Nanobody variants against the bacterial protein PyrR

The target is PyrR, a bacterial protein that is both a transcriptional regulator of the pyr operon and a uracil phosphoribosyltransferase. The site considered here consists of strands and loops near the end of the chain shown, together with helical residues near its beginning.

Target sequence: MLVCSMANYLNHHLKTQNRDDVLMVGIQTGGVWVAERLHALLKLPKPLGQLNIAFYRDDFSRIGLHPHVKPSSLPLEVENHHIILVDDVLHTGRTVRAALNEIFDYGRPASVTLAVLIERNGRELPIQPNIIGCSLCVEPGKHIKLCGPESLSLEIRTLHE

The binder is a 124-residue nanobody with this starting sequence: EVQLVESGGGLVQPGGSLRLSCAASGFTFSIYDMSWVRQAPGKGLEWIGRIGLLGTPYYNPSLKSLVTISRDNSKNTLYLQMNSLRAEDTATYYCAKHSLEVDSSGILTLKIYWGQGTTVTVSS

Predicted starting complex, target first:
């Protein structure tokens, strides 16, 4: 399973750190589902944080707020913590940039490590994840959807206009 | 049919270097993630690293300073450069293709295709 391979990387990465100083943060919505699995596998003591960045996505900037917007929740102080930022699909990098902006509004973390389940083609910003589950070349007119929450699956779907 | 053939293994002294190759055929090499994995005698599989279709390598953090993964898409070949080898690096080294494939339900499933492996022995 892709999540297990990511957890192995992160467990190794955390060997030199006090796990009480680690805060895992998932980007809503699919990033939170991935982060929940990683959090459980790594047995992190601090609660999972969540970021809602729907306002920074291109489709929402053009058409307004998403109807099911969930608020951001960072249960602990960010200052001097090692952040593991988790998302489901890394495409343009715009969502990650927005997540970083929001994290730094809460404080100054000691570090930020980016973990994504799928890295796809089409990057627009100089943003590179520290670990991926897998990469995928997606054809024009298609996108990747992470389905859940009870059982995670990845689907290729066609965009229609 | 997917075929992966590793080569370049052998006996090497501690502190030495070795370059392993993986010759790939039966698929479009340039658009798939490729990885190196090793298995020391009596131990489980240890992930060394992965190189994505964008050419970016991702390493096991404990090995990052010791290894370099590269690919040559014109030769359909994946490489593993290992330096400063120690006895603990004795293992069978495997090349792997990572393929997200659509199943009959329309769901992406990860399938991993393995090579036969090449044995590296680090002995004083």
């Amino acid at each position: 399973m892709l999540v297990c391979s990511m957890a192995n990387y992160l467990n190794h990465h955390l060997k030199t750190q006090n796990r009480d100083d680690v805060l895992m943060v998932g980007i809503q919505t699919g990033g939170v589902w991935v982060a929940e699995r990683l959090h459980a596998l790594l047995k992190l003591p601090k609660p999972l944080g969540q970021l809602n960045i729907a306002f920074y996505r291109d489709d929402f900037s053009r058409i307004g707020l998403h109807p099911h917007v969930k608020p951001s929740s960072l249960p602990l102080e960010v200052e001097n913590h090692h952040i593991i930022l988790v998302d489901d699909v890394l495409h343009t990098g715009r969502t990650v940039r927005a997540a970083l902006n929001e994290i730094f509004d809460y404080g100054r973390p000691a570090s930020v490590t980016l973990a994504v389940l799928i890295e796809r083609n089409g990057r627009e910003l100089p943003i590179q994840p520290n670990i991926i589950g897998c990469s995928l070349c997606v054809e024009p007119g298609k996108h990747i959807k992470l389905c859940g929450p009870e059982s995670l699956s990845l689907e290729i779907r066609t965009l229609h206009e | 049919e997917v075929q992966l053939v590793e080569s370049g293994g052998g006996l090497v002294q501690p502190g030495g270097s070795l370059r392993l190759s993986c010759a790939a055929s039966g698929f479009t090499f340039s658009i798939y993630d490729m990885s190196w994995v090793r298995q020391a005698p009596g131990k489980g599989l240890e992930w060394i690293g992965r190189i994505g279709l964008l050419g970016t390598p991702y390493y096991n953090p404990s090995l990052k300073s010791l290894v370099t993964i590269s690919r040559d898409n014109s030769k359909n070949t994946l490489y593993l450069q290992m330096n400063s080898l120690r006895a603990e690096d004795t293992a069978t080294y495997y090349c792997a293709k990572h393929s997200l494939e659509v199943d009959s339900s329309g769901i992406l499933t990860l399938k991993i295709y393995w090579g036969q492996g090449t044995t590296v022995t680090v002995s004083s």

All structures and binding effects described here are computed, not measured. Numbering is sequential along each chain and follows no antibody scheme. Every mutation is in the binder and is made on the reference, the best design so far.

Trial 1 makes Arg50→Gly/Leu53→Lys in CDR2. The starting design cannot be placed reliably on the target, so its contacts are unknown. Incorporating the pair is predicted to reduce affinity. The variant's placement is also uncertain, and the loss cannot be assigned to either mutation.

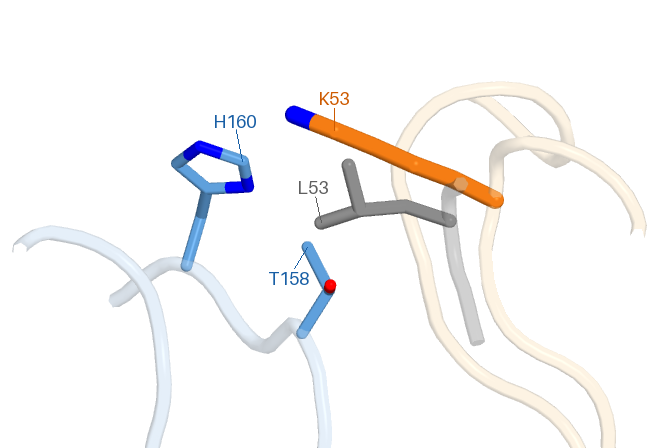
Leu53→Lys near target Thr158 and His160, with the old binder overlaid on the new pose (old side chain gray, new one orange, target residues blue). These views use one predicted model apiece and draw its polar contacts as dashes; the text counts only contacts that most of the models share.

Trial 2 makes Leu108→His in CDR3, replacing an aliphatic side chain that has no known partner. With this mutation, the modelled complex seems more loosely bound. Histidine's greater polarity may be unwelcome, but there is no dependable pose to support that reading.

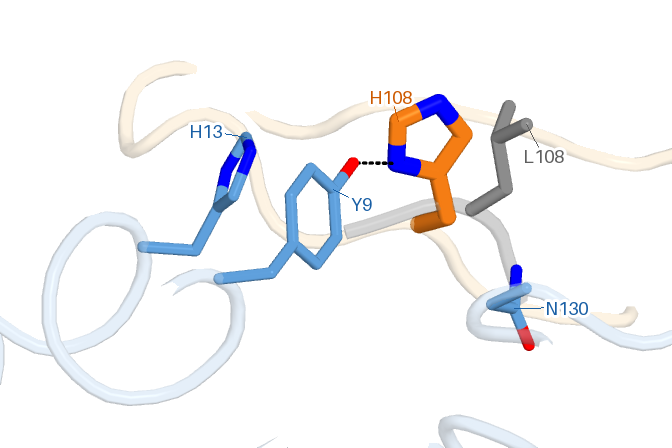
Leu108→His near target Tyr9, His13 and Asn130, with the old binder overlaid on the new pose.

Trial 3 considers Leu54→Gly in CDR2, where the leucine's partners are likewise unknown. Relative to the reference, predicted affinity is lowered. No contacts can be assigned, though glycine both removes nonpolar surface and loosens a backbone.

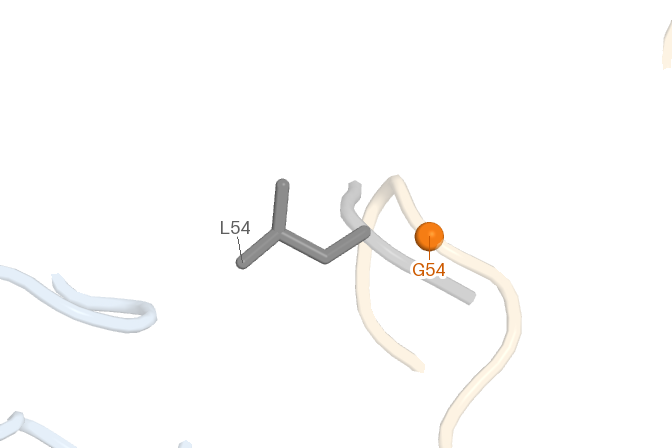
Leu54→Gly, with the old binder overlaid on the new pose and no target residue close enough to draw.

Trial 4 makes Tyr58→Asn, exchanging a CDR2 aromatic ring with undetermined contacts for a small amide. Incorporating it is expected to reduce affinity. The ring may be useful, but the binding geometry remains unresolved.

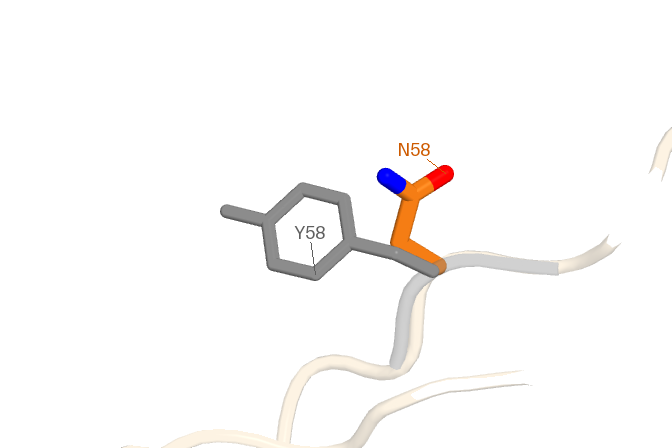
Tyr58→Asn, with the old binder overlaid on the new pose and no target residue in range.

Trial 5 returns to the same CDR2 leucine as trial 3, making Leu54→Asn. With asparagine, the modelled complex seems more loosely bound, again without a reliable pose. Asparagine is close to leucine in size, which suggests that nonpolar character matters here. The starting design remains the reference.

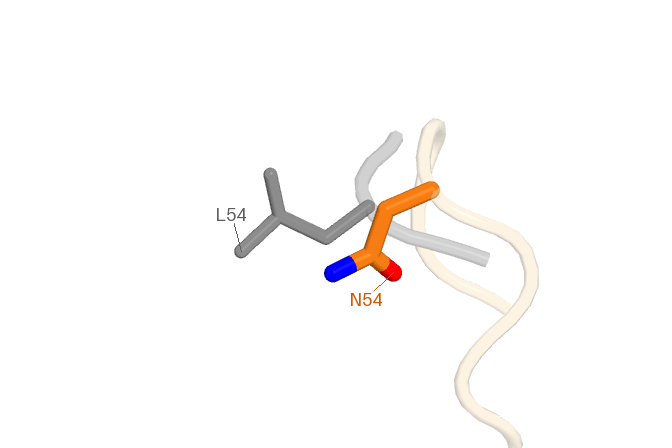
Leu54→Asn, with the old binder overlaid on the new pose and no target residue nearby.

Trial 6 considers Leu54→Phe, an aromatic replacement at that position. Predicted affinity is raised, and the mutation is carried forward. The binder now takes a defined pose, with Phe54 against target Glu119, Arg120 and Asn121. A broad ring can cover the methylene groups of such polar residues, which may explain why phenylalanine outranks leucine, and leucine outranks glycine and asparagine.

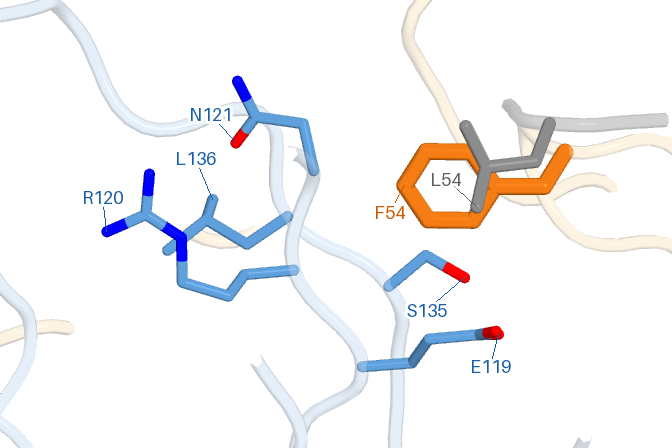
Leu54→Phe with target Glu119, Arg120, Asn121, Ser135 and Leu136.

Trial 7 makes Leu110→Pro in CDR3, where leucine rests on target Met1 and Leu2. Incorporating proline is predicted to boost affinity, and it is retained. Pro110 keeps only the Leu2 contact. Elsewhere, binder Arg50 now meets target Ile132, while binder Leu53 reaches target Cys137 and gains a backbone hydrogen bond to target Ser135. Proline restricts the backbone and may hold CDR3 in a shape that lets CDR2 seat better.

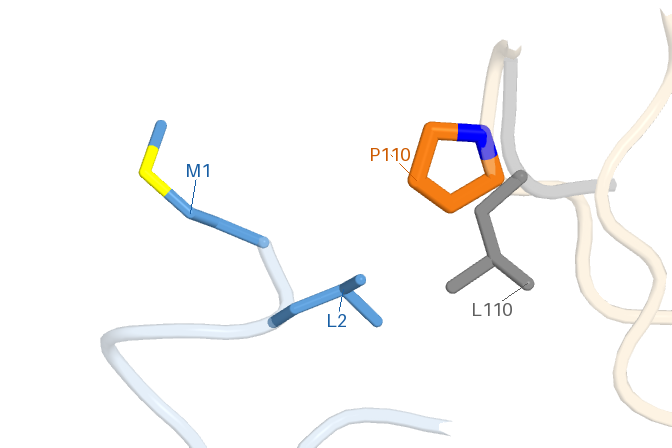
Leu110→Pro with target Met1 and Leu2.

Trial 8 makes Asp33→Phe in CDR1. The aspartate lies against target Cys134 and Ser135 and hydrogen-bonds to both the backbone and side chain of that serine. With phenylalanine, the modelled complex seems far more loosely bound, and the mutation is dropped. The pose becomes uncertain, probably because a bulky ring cannot replace those hydrogen bonds and crowds the target strand.

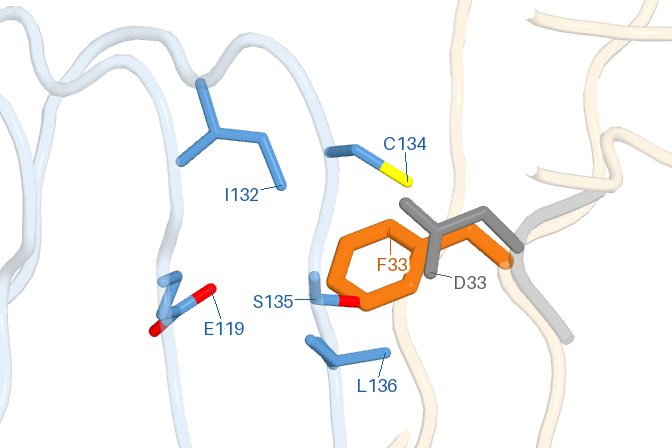
Asp33→Phe overlaid on the earlier pose, with target Glu119, Ile132, Cys134, Ser135 and Leu136.

Trial 9 considers Tyr59→Met in CDR2, where the tyrosine only grazes target Tyr9. Predicted affinity is about the same, and the reference stands. Methionine makes equally marginal contact, suggesting that this position contributes little to the interface.

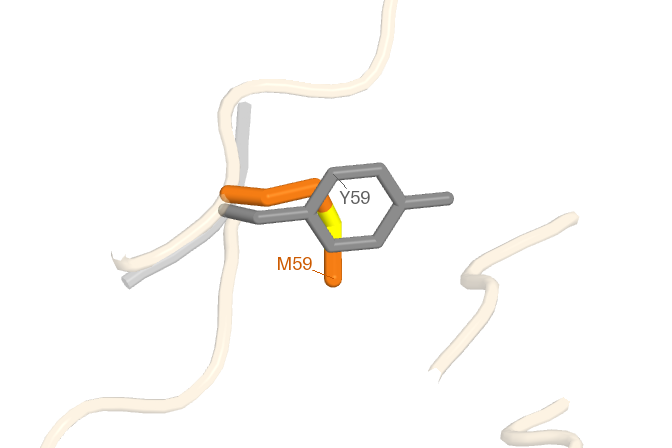
Tyr59→Met, with no target residue close enough to draw.

Trial 10 makes Asp33→Thr/Pro110→Glu, replacing the hydrogen-bond partner of target Ser135 and the proline beside target Leu2. Incorporating both is predicted to reduce affinity sharply, and neither is kept. The variant has no trustworthy pose. Threonine may fail to reproduce the carboxylate's bonds, and glutamate would put a charge beside a nonpolar residue, but the two effects cannot be separated.

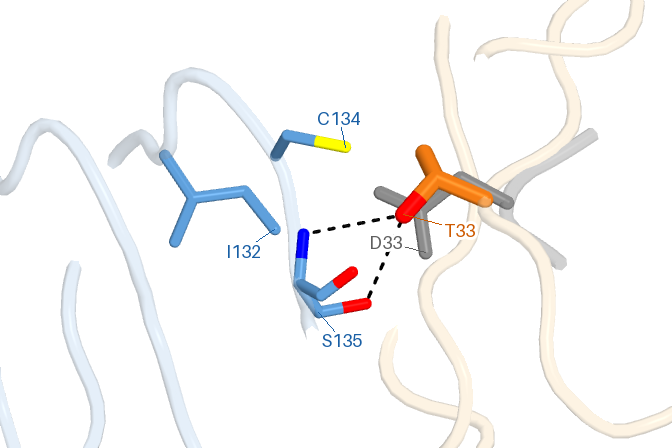
Asp33→Thr with target Ile132, Cys134 and Ser135.

Trial 11 makes Phe54→Gly, removing a ring that now covers target Glu119, Arg120, Asn121 and Ser135. With glycine, the modelled complex seems far more loosely bound, so Phe54 stays. The binder loses its defined placement, consistent with the earlier indications that this position needs a large nonpolar surface.

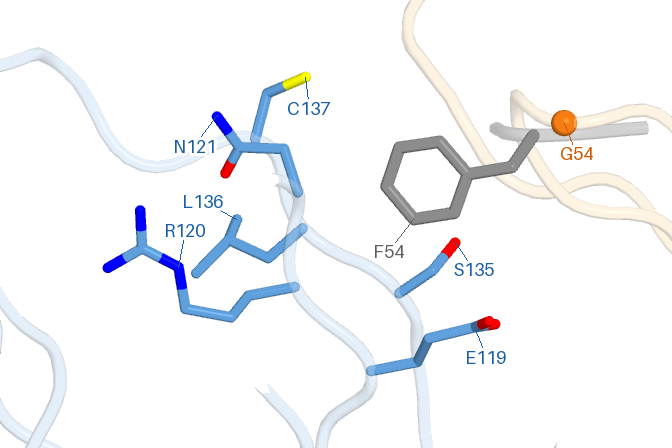
Phe54→Gly overlaid on the earlier pose, with target Glu119, Arg120, Asn121 and Ser135 through Cys137.

Trial 12 considers Tyr58→Ser. The tyrosine hydrogen-bonds to target Glu119 and lies along the target loop from Pro129 to Ile132. Relative to the reference, predicted affinity is greatly lowered, and tyrosine is retained. Serine makes no consistent contact. Binder Arg50 also leaves target Ile132, and binder Leu53 loses its bond to target Ser135 and its contact with target Leu136. Together with the asparagine result, this suggests that a short polar group cannot replace the ring's reach and packing.

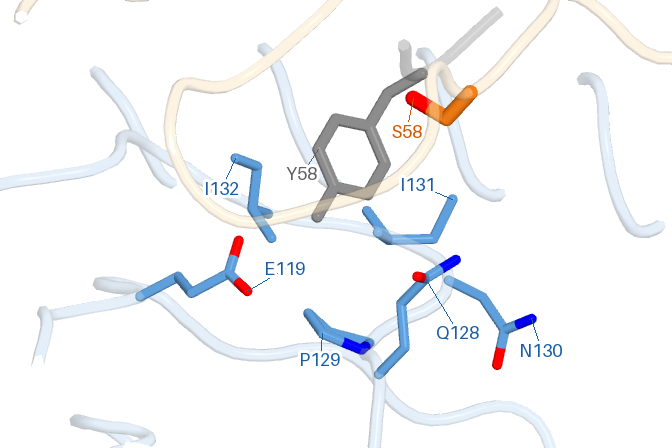
Tyr58→Ser with target Glu119 and Gln128 through Ile132.

Trial 13 makes Leu53→Val. The leucine touches target Ser135, Leu136 and Cys137, and its backbone hydrogen-bonds to Ser135. Incorporating valine is expected to boost affinity, and this variant becomes the reference. Val53 keeps the backbone bond but touches only Ser135. Binder Ile107 gains contact with target Glu155, while binder Thr56 stops packing against target Gln128. The reduced local contact does not explain the gain, although a compact branched side chain may suit the loop's conformation.

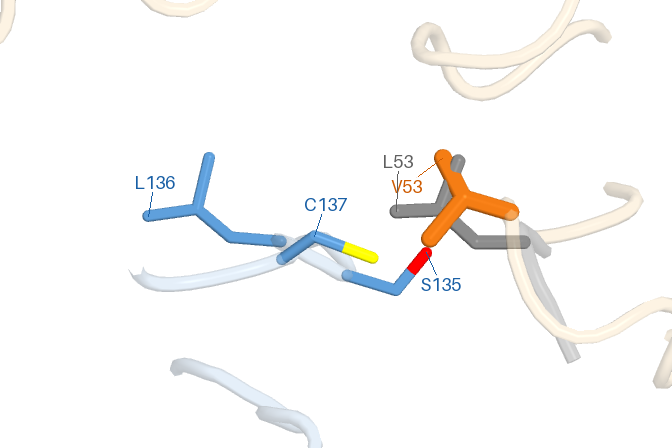
Leu53→Val with target Ser135, Leu136 and Cys137.

Trial 14 makes Leu100→Gly in CDR3, where leucine sits against target Cys134. With glycine, the modelled complex seems much more loosely bound, and the reference is unchanged. No reliable pose remains. Loss of hydrophobic packing and added loop flexibility are both plausible causes.

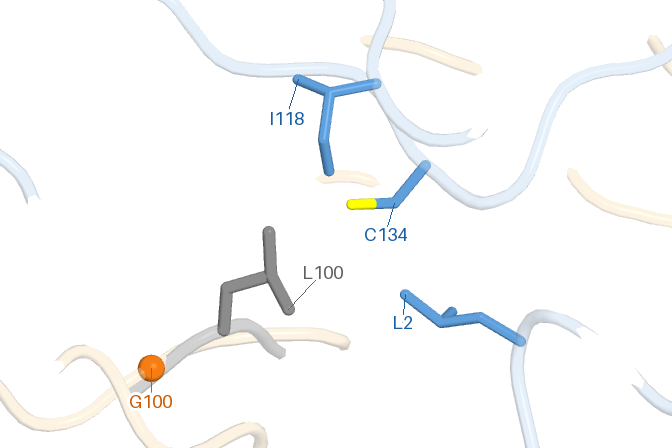
Leu100→Gly with target Leu2, Ile118 and Cys134.

Trial 15 considers Val53→Thr, which swaps a methyl group for a hydroxyl in the residue touching target Ser135. Predicted affinity is lowered, so valine stays. Threonine preserves the backbone bond and even adds a side-chain hydrogen bond to Ser135. Because the two residues have similar shapes, a likely reason is that the new bond does not repay the cost of stripping water from the hydroxyl.

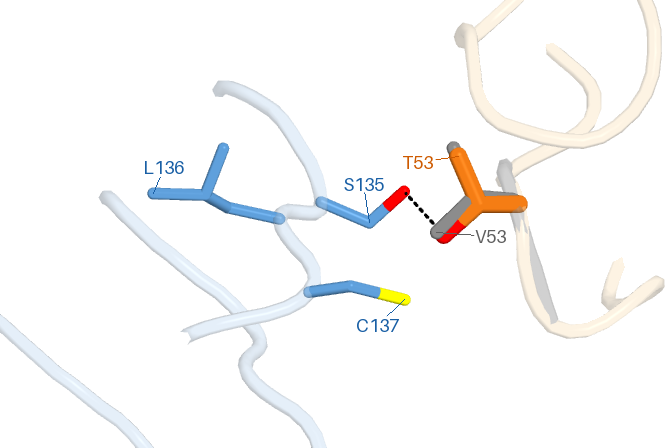
Val53→Thr with target Ser135, Leu136 and Cys137.

Trial 16 makes Gly52→Phe/Pro57→Ile in CDR2. The glycine only brushes target Ser135, and the proline has no persistent target contact. Incorporating the pair is predicted to boost affinity, and both are kept. Phe52 settles against target Ile132, while Ile57 makes no steady contact. Binder Ile31, Thr56 and Tyr58 gain packing with target Cys137, Ile132 and Tyr9, respectively. In exchange, binder Asp33 and Arg50 lose their respective contacts with target Cys134 and Ile132, and Tyr58 loses its bond to target Glu119. Covering the nonpolar Ile132 with a ring is a plausible benefit, but removing proline may also reshape the loop, so neither mutation can be credited alone.

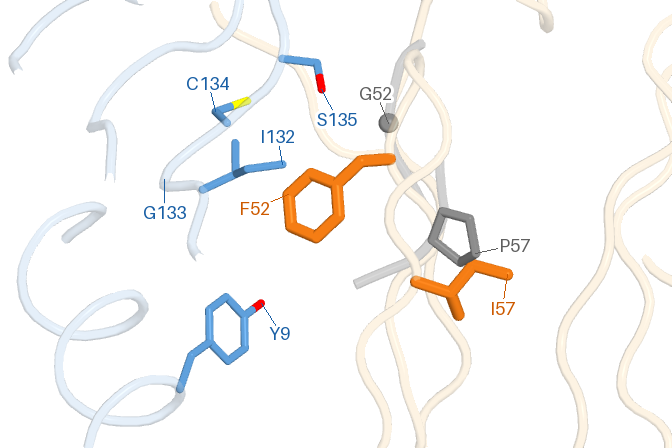
Gly52→Phe/Pro57→Ile with target Tyr9 and Ile132 through Ser135.

The best design overall carries Gly52→Phe/Leu53→Val/Leu54→Phe/Pro57→Ile/Leu110→Pro. It is predicted to bind far better than the start, and its interface is modelled with confidence.

Final sequence: EVQLVESGGGLVQPGGSLRLSCAASGFTFSIYDMSWVRQAPGKGLEWIGRIFVFGTIYYNPSLKSLVTISRDNSKNTLYLQMNSLRAEDTATYYCAKHSLEVDSSGILTPKIYWGQGTTVTVSS

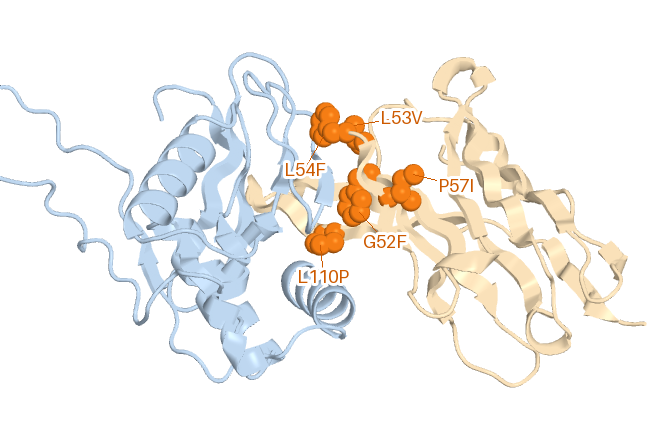
The whole final complex, with the target pale blue, the binder pale orange and the side chains that differ from the start as orange spheres.

The predictions favor a binder that follows the target segment from Gln128 to Cys137, surrounding hydrogen bonds with nonpolar packing. Target Ser135 is bonded by the binder's Asp33 side chain and Val53 backbone. Aromatic residues are favored at binder position 54, against target Glu119 through Asn121, and at position 58, against target Tyr9, Asn130 and Ile131. Binder Phe52 covers target Ile132, though it is supported only in combination with Ile57.

In CDR3, the favored residues are nonpolar: Leu100 against target Cys134 and Leu136, Pro110 against target Leu2, and Leu108 against target Leu154, with which it also shares a backbone hydrogen bond. The predictions argue against trimming positions 54, 58 or 100 to small side chains, placing a bulky ring at 33, or introducing polar groups at 53 or 108, even where, as at 53, an extra hydrogen bond forms.